# Recognition of a PqqD family chaperone by a minibinder

A tyrosine on one strand of the target, a PqqD family chaperone of lasso peptide biosynthesis, lay where a helix, a loop and a strand of an 83-residue minibinder came together.

Target sequence: MLSENTIVVAGKEQIATEMGDDVVILGLKTGAYYGLSEVGASIWKSIQQPISISQIREVIMDEYEIDADQCTQDILELLERLTAEGLVDVQNNEAGA

Starting binder sequence: SLSKEERRKRQLERNKKFIRENPESFKELRKQAKKKAKKLGIEAPPEIDEDAEIDLDKLEVSDNPDDDRFVIPSPSELDKLLQ

In silico complex, binder last:
Amino acid sequence: MLSENTIVVAGKEQIATEMGDDVVILGLKTGAYYGLSEVGASIWKSIQQPISISQIREVIMDEYEIDADQCTQDILELLERLTAEGLVDVQNNEAGA
Amino acid sequence: SLSKEERRKRQLERNKKFIRENPESFKELRKQAKKKAKKLGIEAPPEIDEDAEIDLDKLEVSDNPDDDRFVIPSPSELDKLLQ
């Protein structure tokens, strides 16, 4: 569903905080908690403003030594999960790409 | 030598310890969540009351043991699974 040109941003119906090196997210409607560490926490920080998946990859690859295809796959898997949980908004639907 | 079930148990224990060792941080997060839900006009579930306890039996574990992700399934996601 998501593609490299998709624009994402953190949804408004959550609150998140740093707990040590981790990010903890609490969904406001659901009461569900999500914990993110290391790369996942960096991805979350990158989506606090509208950003494309390819731009997120650039941010992560600047911070970590990781294969570009693996990085893209990890970003997509996390964002698809977070979107399904209602924590991420898709602003530029992939149908327009 | 560790089985998949043993790795899952260890990750769950780490997640439980993390939650138990950070009670004030989780309480503050719930406090901020309740304030934001009220500001946005969202009907807050009882799970975000600052005195609520996290149901540790509902935690999920990621495939990456260094990832401290934990998920408590929402009622709406459960409804989707039951359909």

That tyrosine, Y33, formed a largely nonpolar face with the target's I15, M19, V24 and L26, covered by the binder's second helix. Beside it, a short binder strand ran along target residues Y33 to L36.

All structures and binding effects described here came from computation rather than measurement. Each variant was made from the best design so far, called the reference, and compared with it. Replacements were carried forward only when a variant became the new reference.

## The second helix and the nonpolar face

For the F26L variant, predicted binding to the target deteriorated. The binder's F26 had rested against target residues M19, V24 and Y33, whereas leucine only grazed Y33, and the binder shifted. The smaller side chain probably could not span this patch.

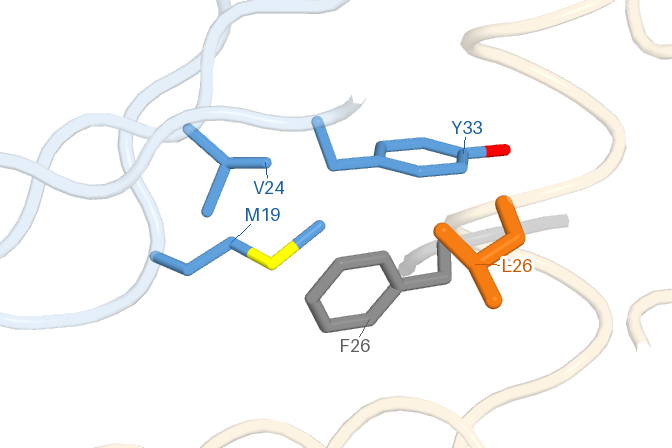
F26L beside target M19, V24 and Y33, with the old side chain gray, the new one orange and target residues blue. These views use one predicted model apiece and draw its polar contacts as dashes; the text follows the consensus of the predictions, so the two can differ.

Computed binding strength for the A33E variant was far lower than for the reference. The binder's alanine had sat against target L26, and with glutamate no reliable bound arrangement emerged. A long, charged side chain presumably fitted poorly in this close, nonpolar space.

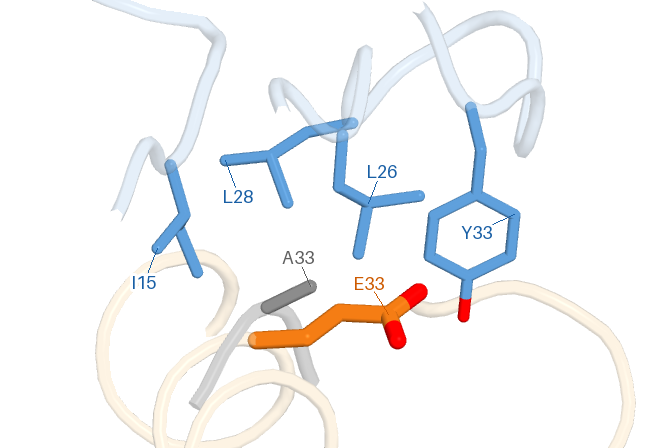
A33E with target I15, L26, L28 and Y33.

## Loops and margins of the site

D68L appeared to improve modelled binding. In the loop before the binder's strand, aspartate had scarcely reached target G35 and S37, while leucine lay against L36 and R81. The binder's D67 gained a backbone hydrogen bond with target S37, though it also approached the like-charged D74, and binder R69 formed a salt bridge with target D22. Nonpolar packing may have settled the whole segment. This variant became the reference.

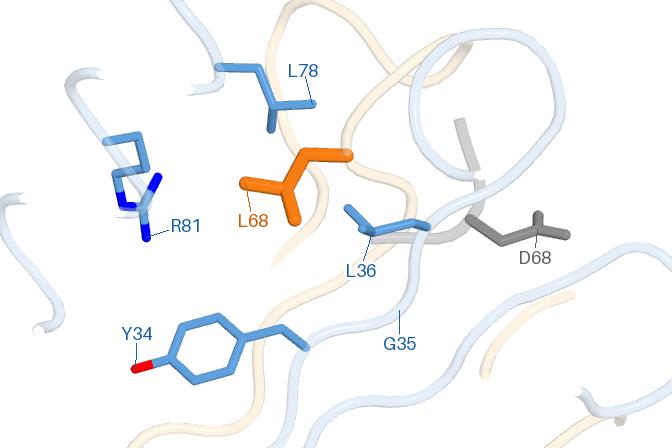
D68L, with the old binder laid onto the new pose, near target Y34, L36, L78 and R81.

For the I48N variant, binding was predicted to weaken. Like the isoleucine in this binder loop, asparagine touched target L26, and it added hydrogen bonds to the backbone of G27 and L28. These may not have repaid the cost of removing water from an amide.

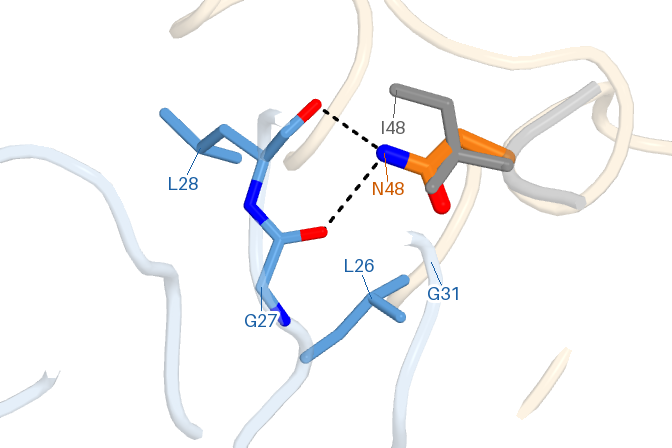
I48N with target L26, G27, L28 and G31.

Predicted binding strength for the S25A variant seemed about level with the reference, and the replacement was not kept. Both side chains met target M19 from the second helix, suggesting that the hydroxyl added little.

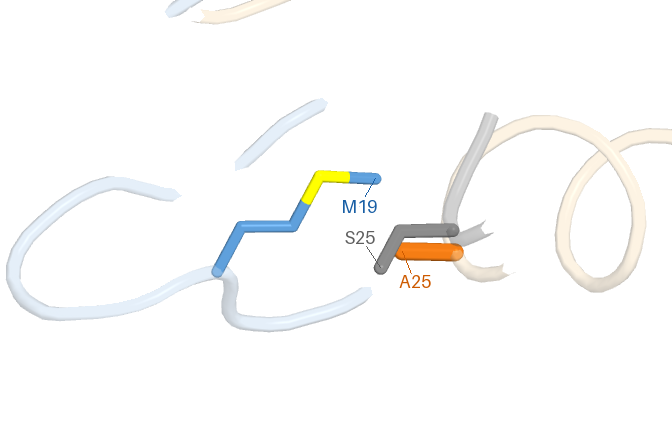
S25A beside target M19.

## The helices and the strand

F18L and R30M together appeared to impair computed binding. In the first helix, leucine touched target D22 where phenylalanine had covered M19 and V24. In the second, methionine stayed against target Y33 but lacked arginine's hydrogen bond to it and its contact with L26. Either loss could have been responsible.

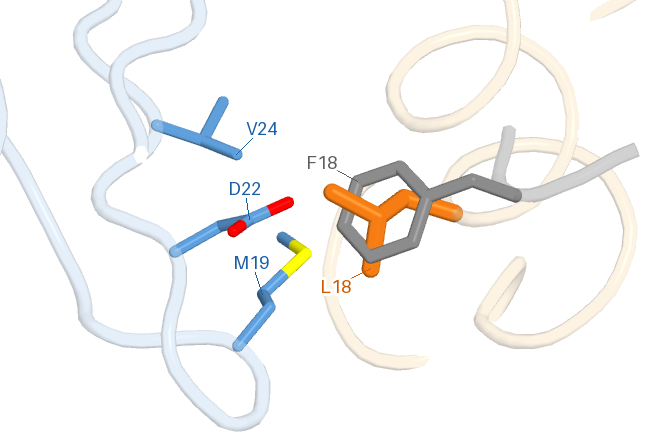
F18L with target M19, D22 and V24.

For the variant with D66N and F70Y, modelled binding persisted essentially unchanged. Asparagine removed a negative charge near target E38, touched V39 and hydrogen-bonded to D74. Tyrosine preserved the backbone bond to target G35 but lost contact with Y34, and binder D67 lost its bond to target S37. Gains and losses may have cancelled, and neither replacement was retained.

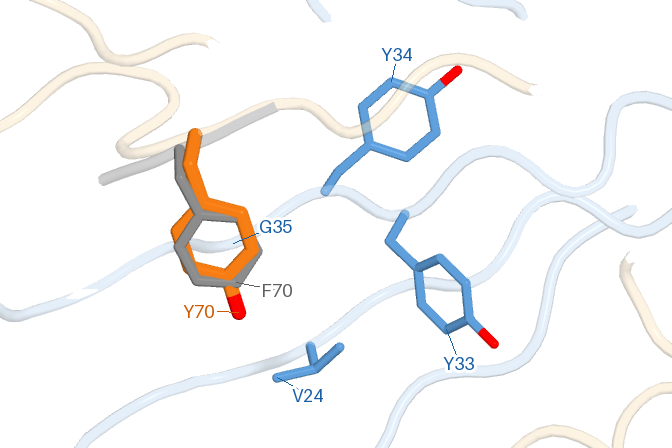
F70Y with target V24, Y33, Y34 and G35.

Expected binding strength for the variant with F18L and L29F was far lower than for the reference. Binder L29 had nestled among target I15, A16, T17, V24, L26 and Y33. Phenylalanine reached all of these and I25, but the binder moved and its R30 lost the hydrogen bond to target Y33. Crowding was plausible, although its effect could not be separated from that of F18L, which again gave up target M19 and V24.

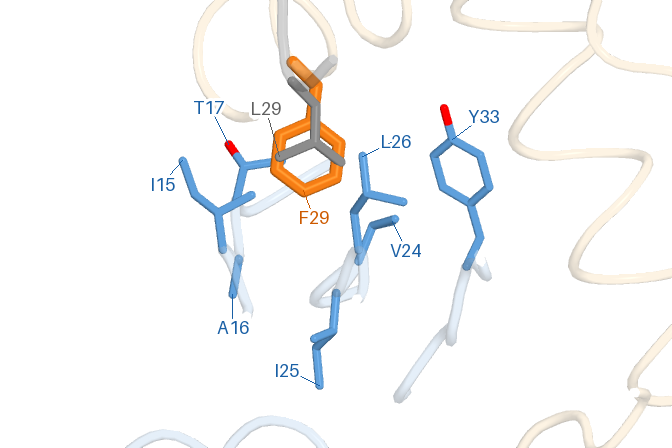
L29F among target I15, A16, T17, V24, I25, L26 and Y33.

## The outer loops

A44I appeared to weaken predicted binding. Both alanine and isoleucine only brushed target L28. Nearby, binder I42 lost its contact with that leucine while binder I48 gained one, so the contacts offered no clear explanation.

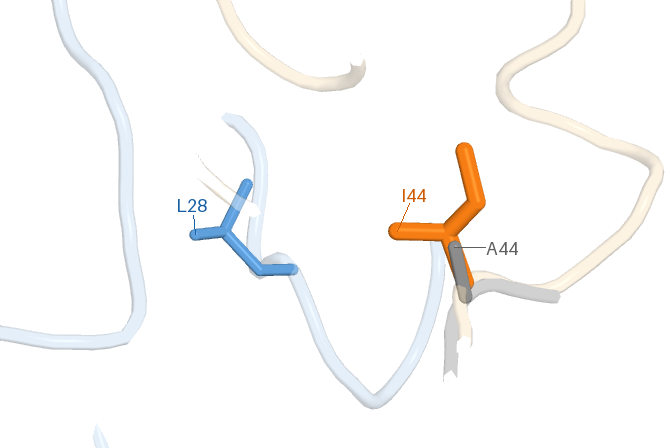
A44I beside target L28.

For the variant with N64K and P73F, computed binding deteriorated. Lysine made a salt bridge with target E77, which asparagine had hardly reached. Phenylalanine found no lasting partner where proline had skimmed target A32, and the backbone bond from binder D67 to target S37 disappeared. The new ion pair, perhaps weakened by surrounding water, was not enough to make the combination favorable.

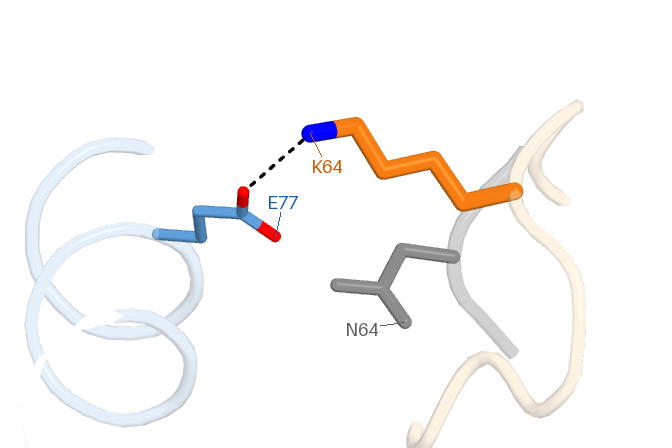
N64K near target E77, with the old binder laid onto the new pose.

## Around the target's Y33

Modelled binding strength for the R30Y variant seemed lower than for the reference. Arginine had lain against target L26 and Y33 and hydrogen-bonded to the latter. Tyrosine held no steady contact, and the binder shifted. A rigid ring probably could not reproduce the reach of a flexible chain with a polar tip.

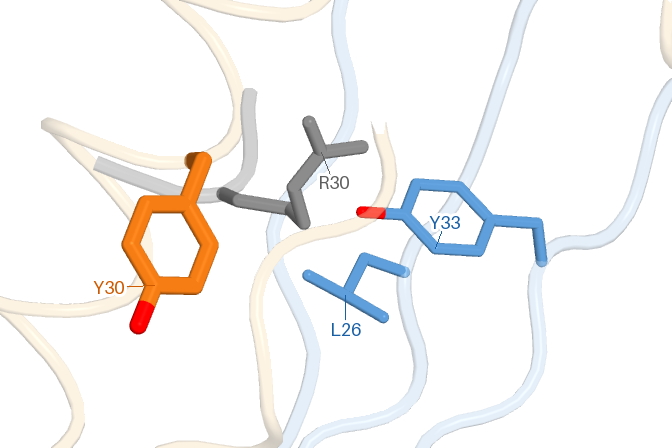
R30Y with target L26 and Y33.

I72P appeared to impair predicted binding severely. In the binder's strand, isoleucine had both touched target Y33 and formed a backbone hydrogen bond with it. Proline did neither, and the binder changed position. Proline lacks an amide hydrogen and restricts the backbone, which likely disrupted the strand pairing.

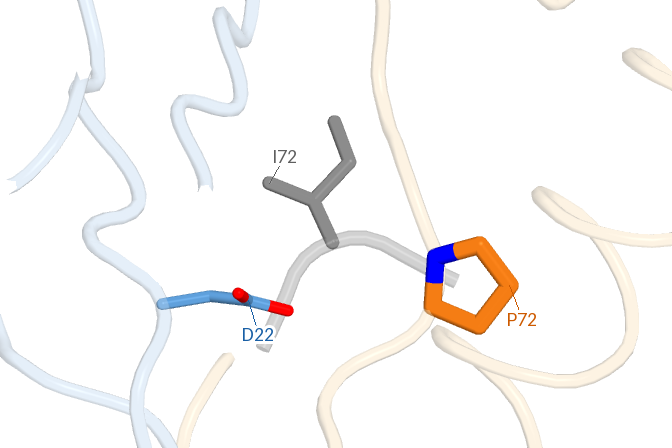
I72P and target D22, with the old binder laid onto the new pose.

For the variant with R30K and A33V, binding was expected to deteriorate sharply. Lysine remained against target Y33 without arginine's hydrogen bond. Valine reached target I15 and L28 in addition to L26, while binder L29 lost target A16. The extra bulk may have wedged the helix outward, but the missing bond could also have contributed.

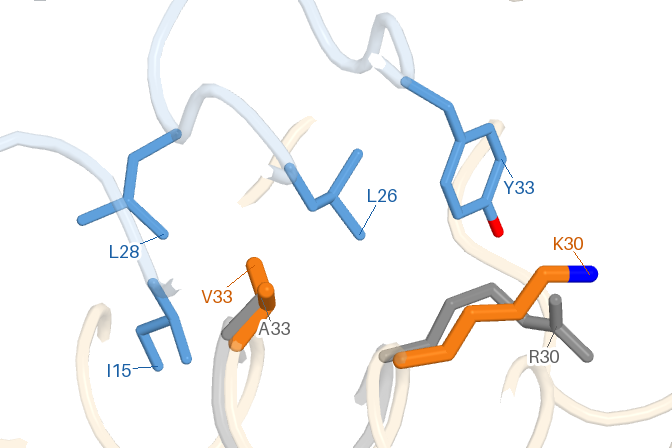
A33V and R30K with target I15, L26, L28 and Y33.

## The strand region and the helical face

Computed binding strength for the L68E variant fell below that of the reference. Glutamate kept neither of leucine's contacts with target L36 and R81, and the backbone bond from binder D67 to target S37 was lost. With both acidic residues faring worse than leucine, this position seemed to favor nonpolar packing despite the nearby arginine.

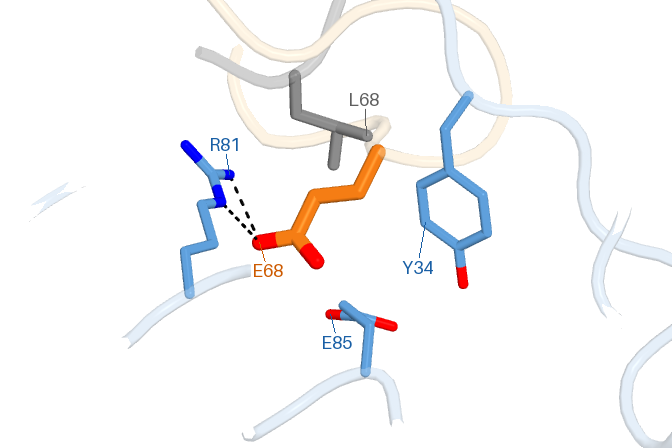
L68E near target Y34, R81 and E85, with the old binder laid onto the new pose.

L29I with R30V appeared to impair modelled binding. Of the target pocket that leucine had filled, isoleucine touched only T17. Valine barely reached target Y33, arginine's hydrogen-bond partner, and the binder slid to a different position. Both new side chains branch close to the backbone, which may have suited the helix and its packing poorly.

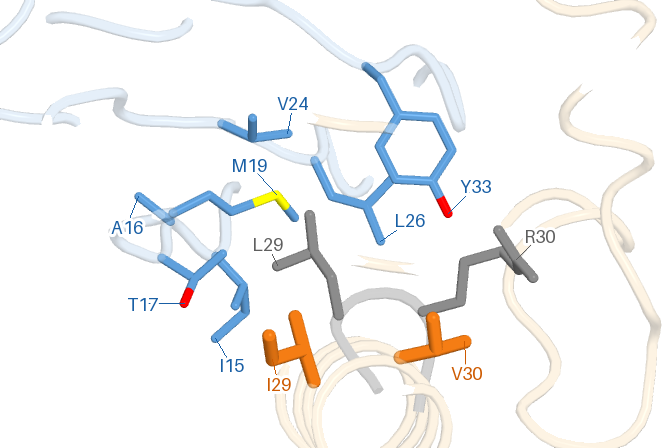
L29I and R30V with target I15, T17, V24, L26 and Y33.

For the variant with R30S and V71R, predicted binding declined steeply. In the strand, arginine kept valine's contact with target Y34, added A32 and formed a salt bridge with E85. Serine, however, lost the hold on target L26 and Y33. That loss fitted the other results at binder position 30, although harm from V71R could not be excluded.

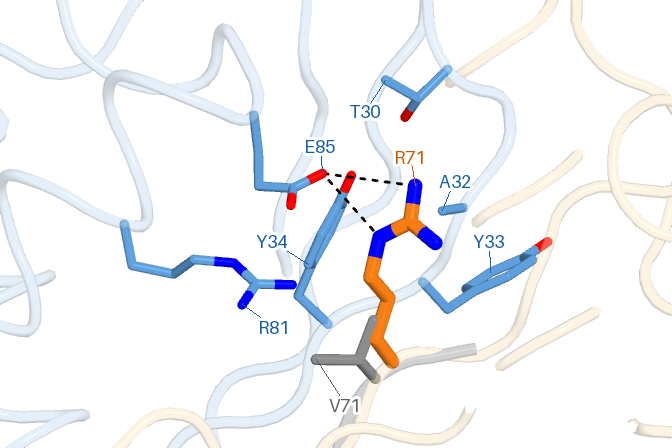
V71R with target A32, Y33, Y34, R81 and E85.

## Loops along the rim

Expected binding strength for the I48V variant was roughly level with the reference, which stayed in place. Valine gave up the contact with target L26 and only skirted G27, L28 and G31. Set beside I48N, this suggested that nonpolar character mattered more here than that particular contact.

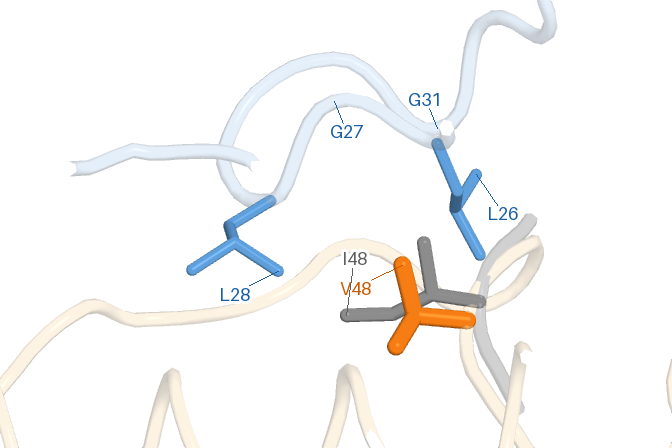
I48V with target L26, G27, L28 and G31.

D67P with S74G appeared to improve computed binding. Proline kept the backbone bond to target S37 and the contact with L78, gained a further hydrogen bond to S37, and rested against target D74, where aspartate had placed a like charge. Glycine gave up serine's hydrogen bond to the backbone of target T30 and stayed only lightly in touch. Relief of repulsion and a stiffer loop were plausible causes, but neither replacement was tested alone. Both entered the reference.

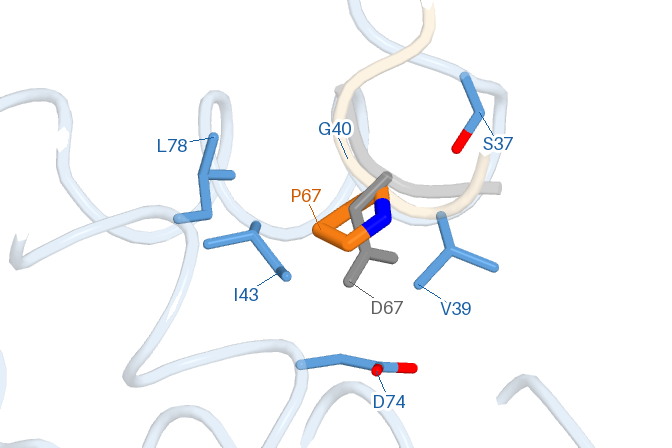
D67P with target S37, V39, D74 and L78.

For the G74L variant, modelled binding deteriorated greatly. Leucine pressed against target T30 and G31, which glycine had merely brushed. The added contacts did not explain the decline, though the binder loop may have needed a small or flexible residue.

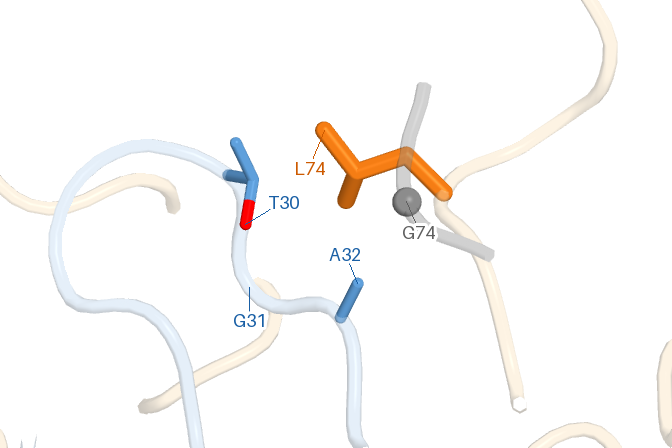
G74L with target T30, G31 and A32.

## The interface as a whole

The best design carried D67P, D68L and S74G, and was predicted to bind far better than the starting design, with a confidently modelled interface.

Final binder sequence: SLSKEERRKRQLERNKKFIRENPESFKELRKQAKKKAKKLGIEAPPEIDEDAEIDLDKLEVSDNPDPLRFVIPGPSELDKLLQ

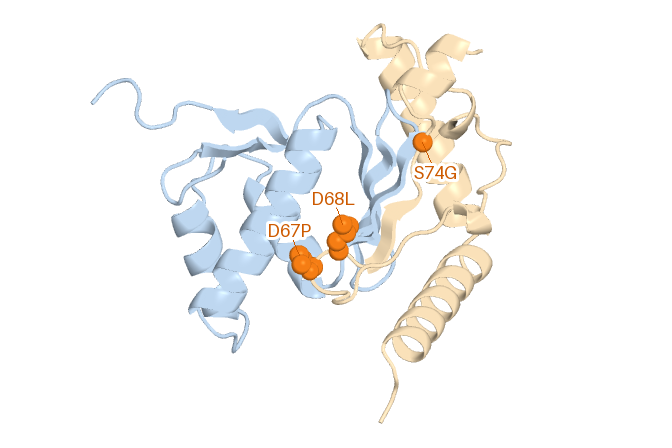
The final complex, with the target pale blue, the binder pale orange and side chains that differ from the start as orange spheres.

On the target's nonpolar face, the predictions favored a close fit from the binder's helices: an aromatic ring at position 26, alanine at 33, and arginine at 30 to hydrogen-bond with target Y33. Phenylalanine at 18 and leucine at 29 were also favored, on the evidence of paired replacements only. Binder position 25 accepted serine or alanine, and 48 accepted isoleucine or valine.

Along the target's Y33 to S37, the predictions favored intact backbone pairing, including that of binder I72. The strand was best preceded by a nonpolar leucine at binder position 68 and flanked by the combination of proline at 67 and glycine at 74. The choices to avoid in the binder were proline at 72, acidic residues at 68, a polar amide at 48, and bulk at 33, 44 or 74. New salt bridges or hydrogen bonds did not improve predicted binding when they came with losses on the nonpolar face or along the paired backbone.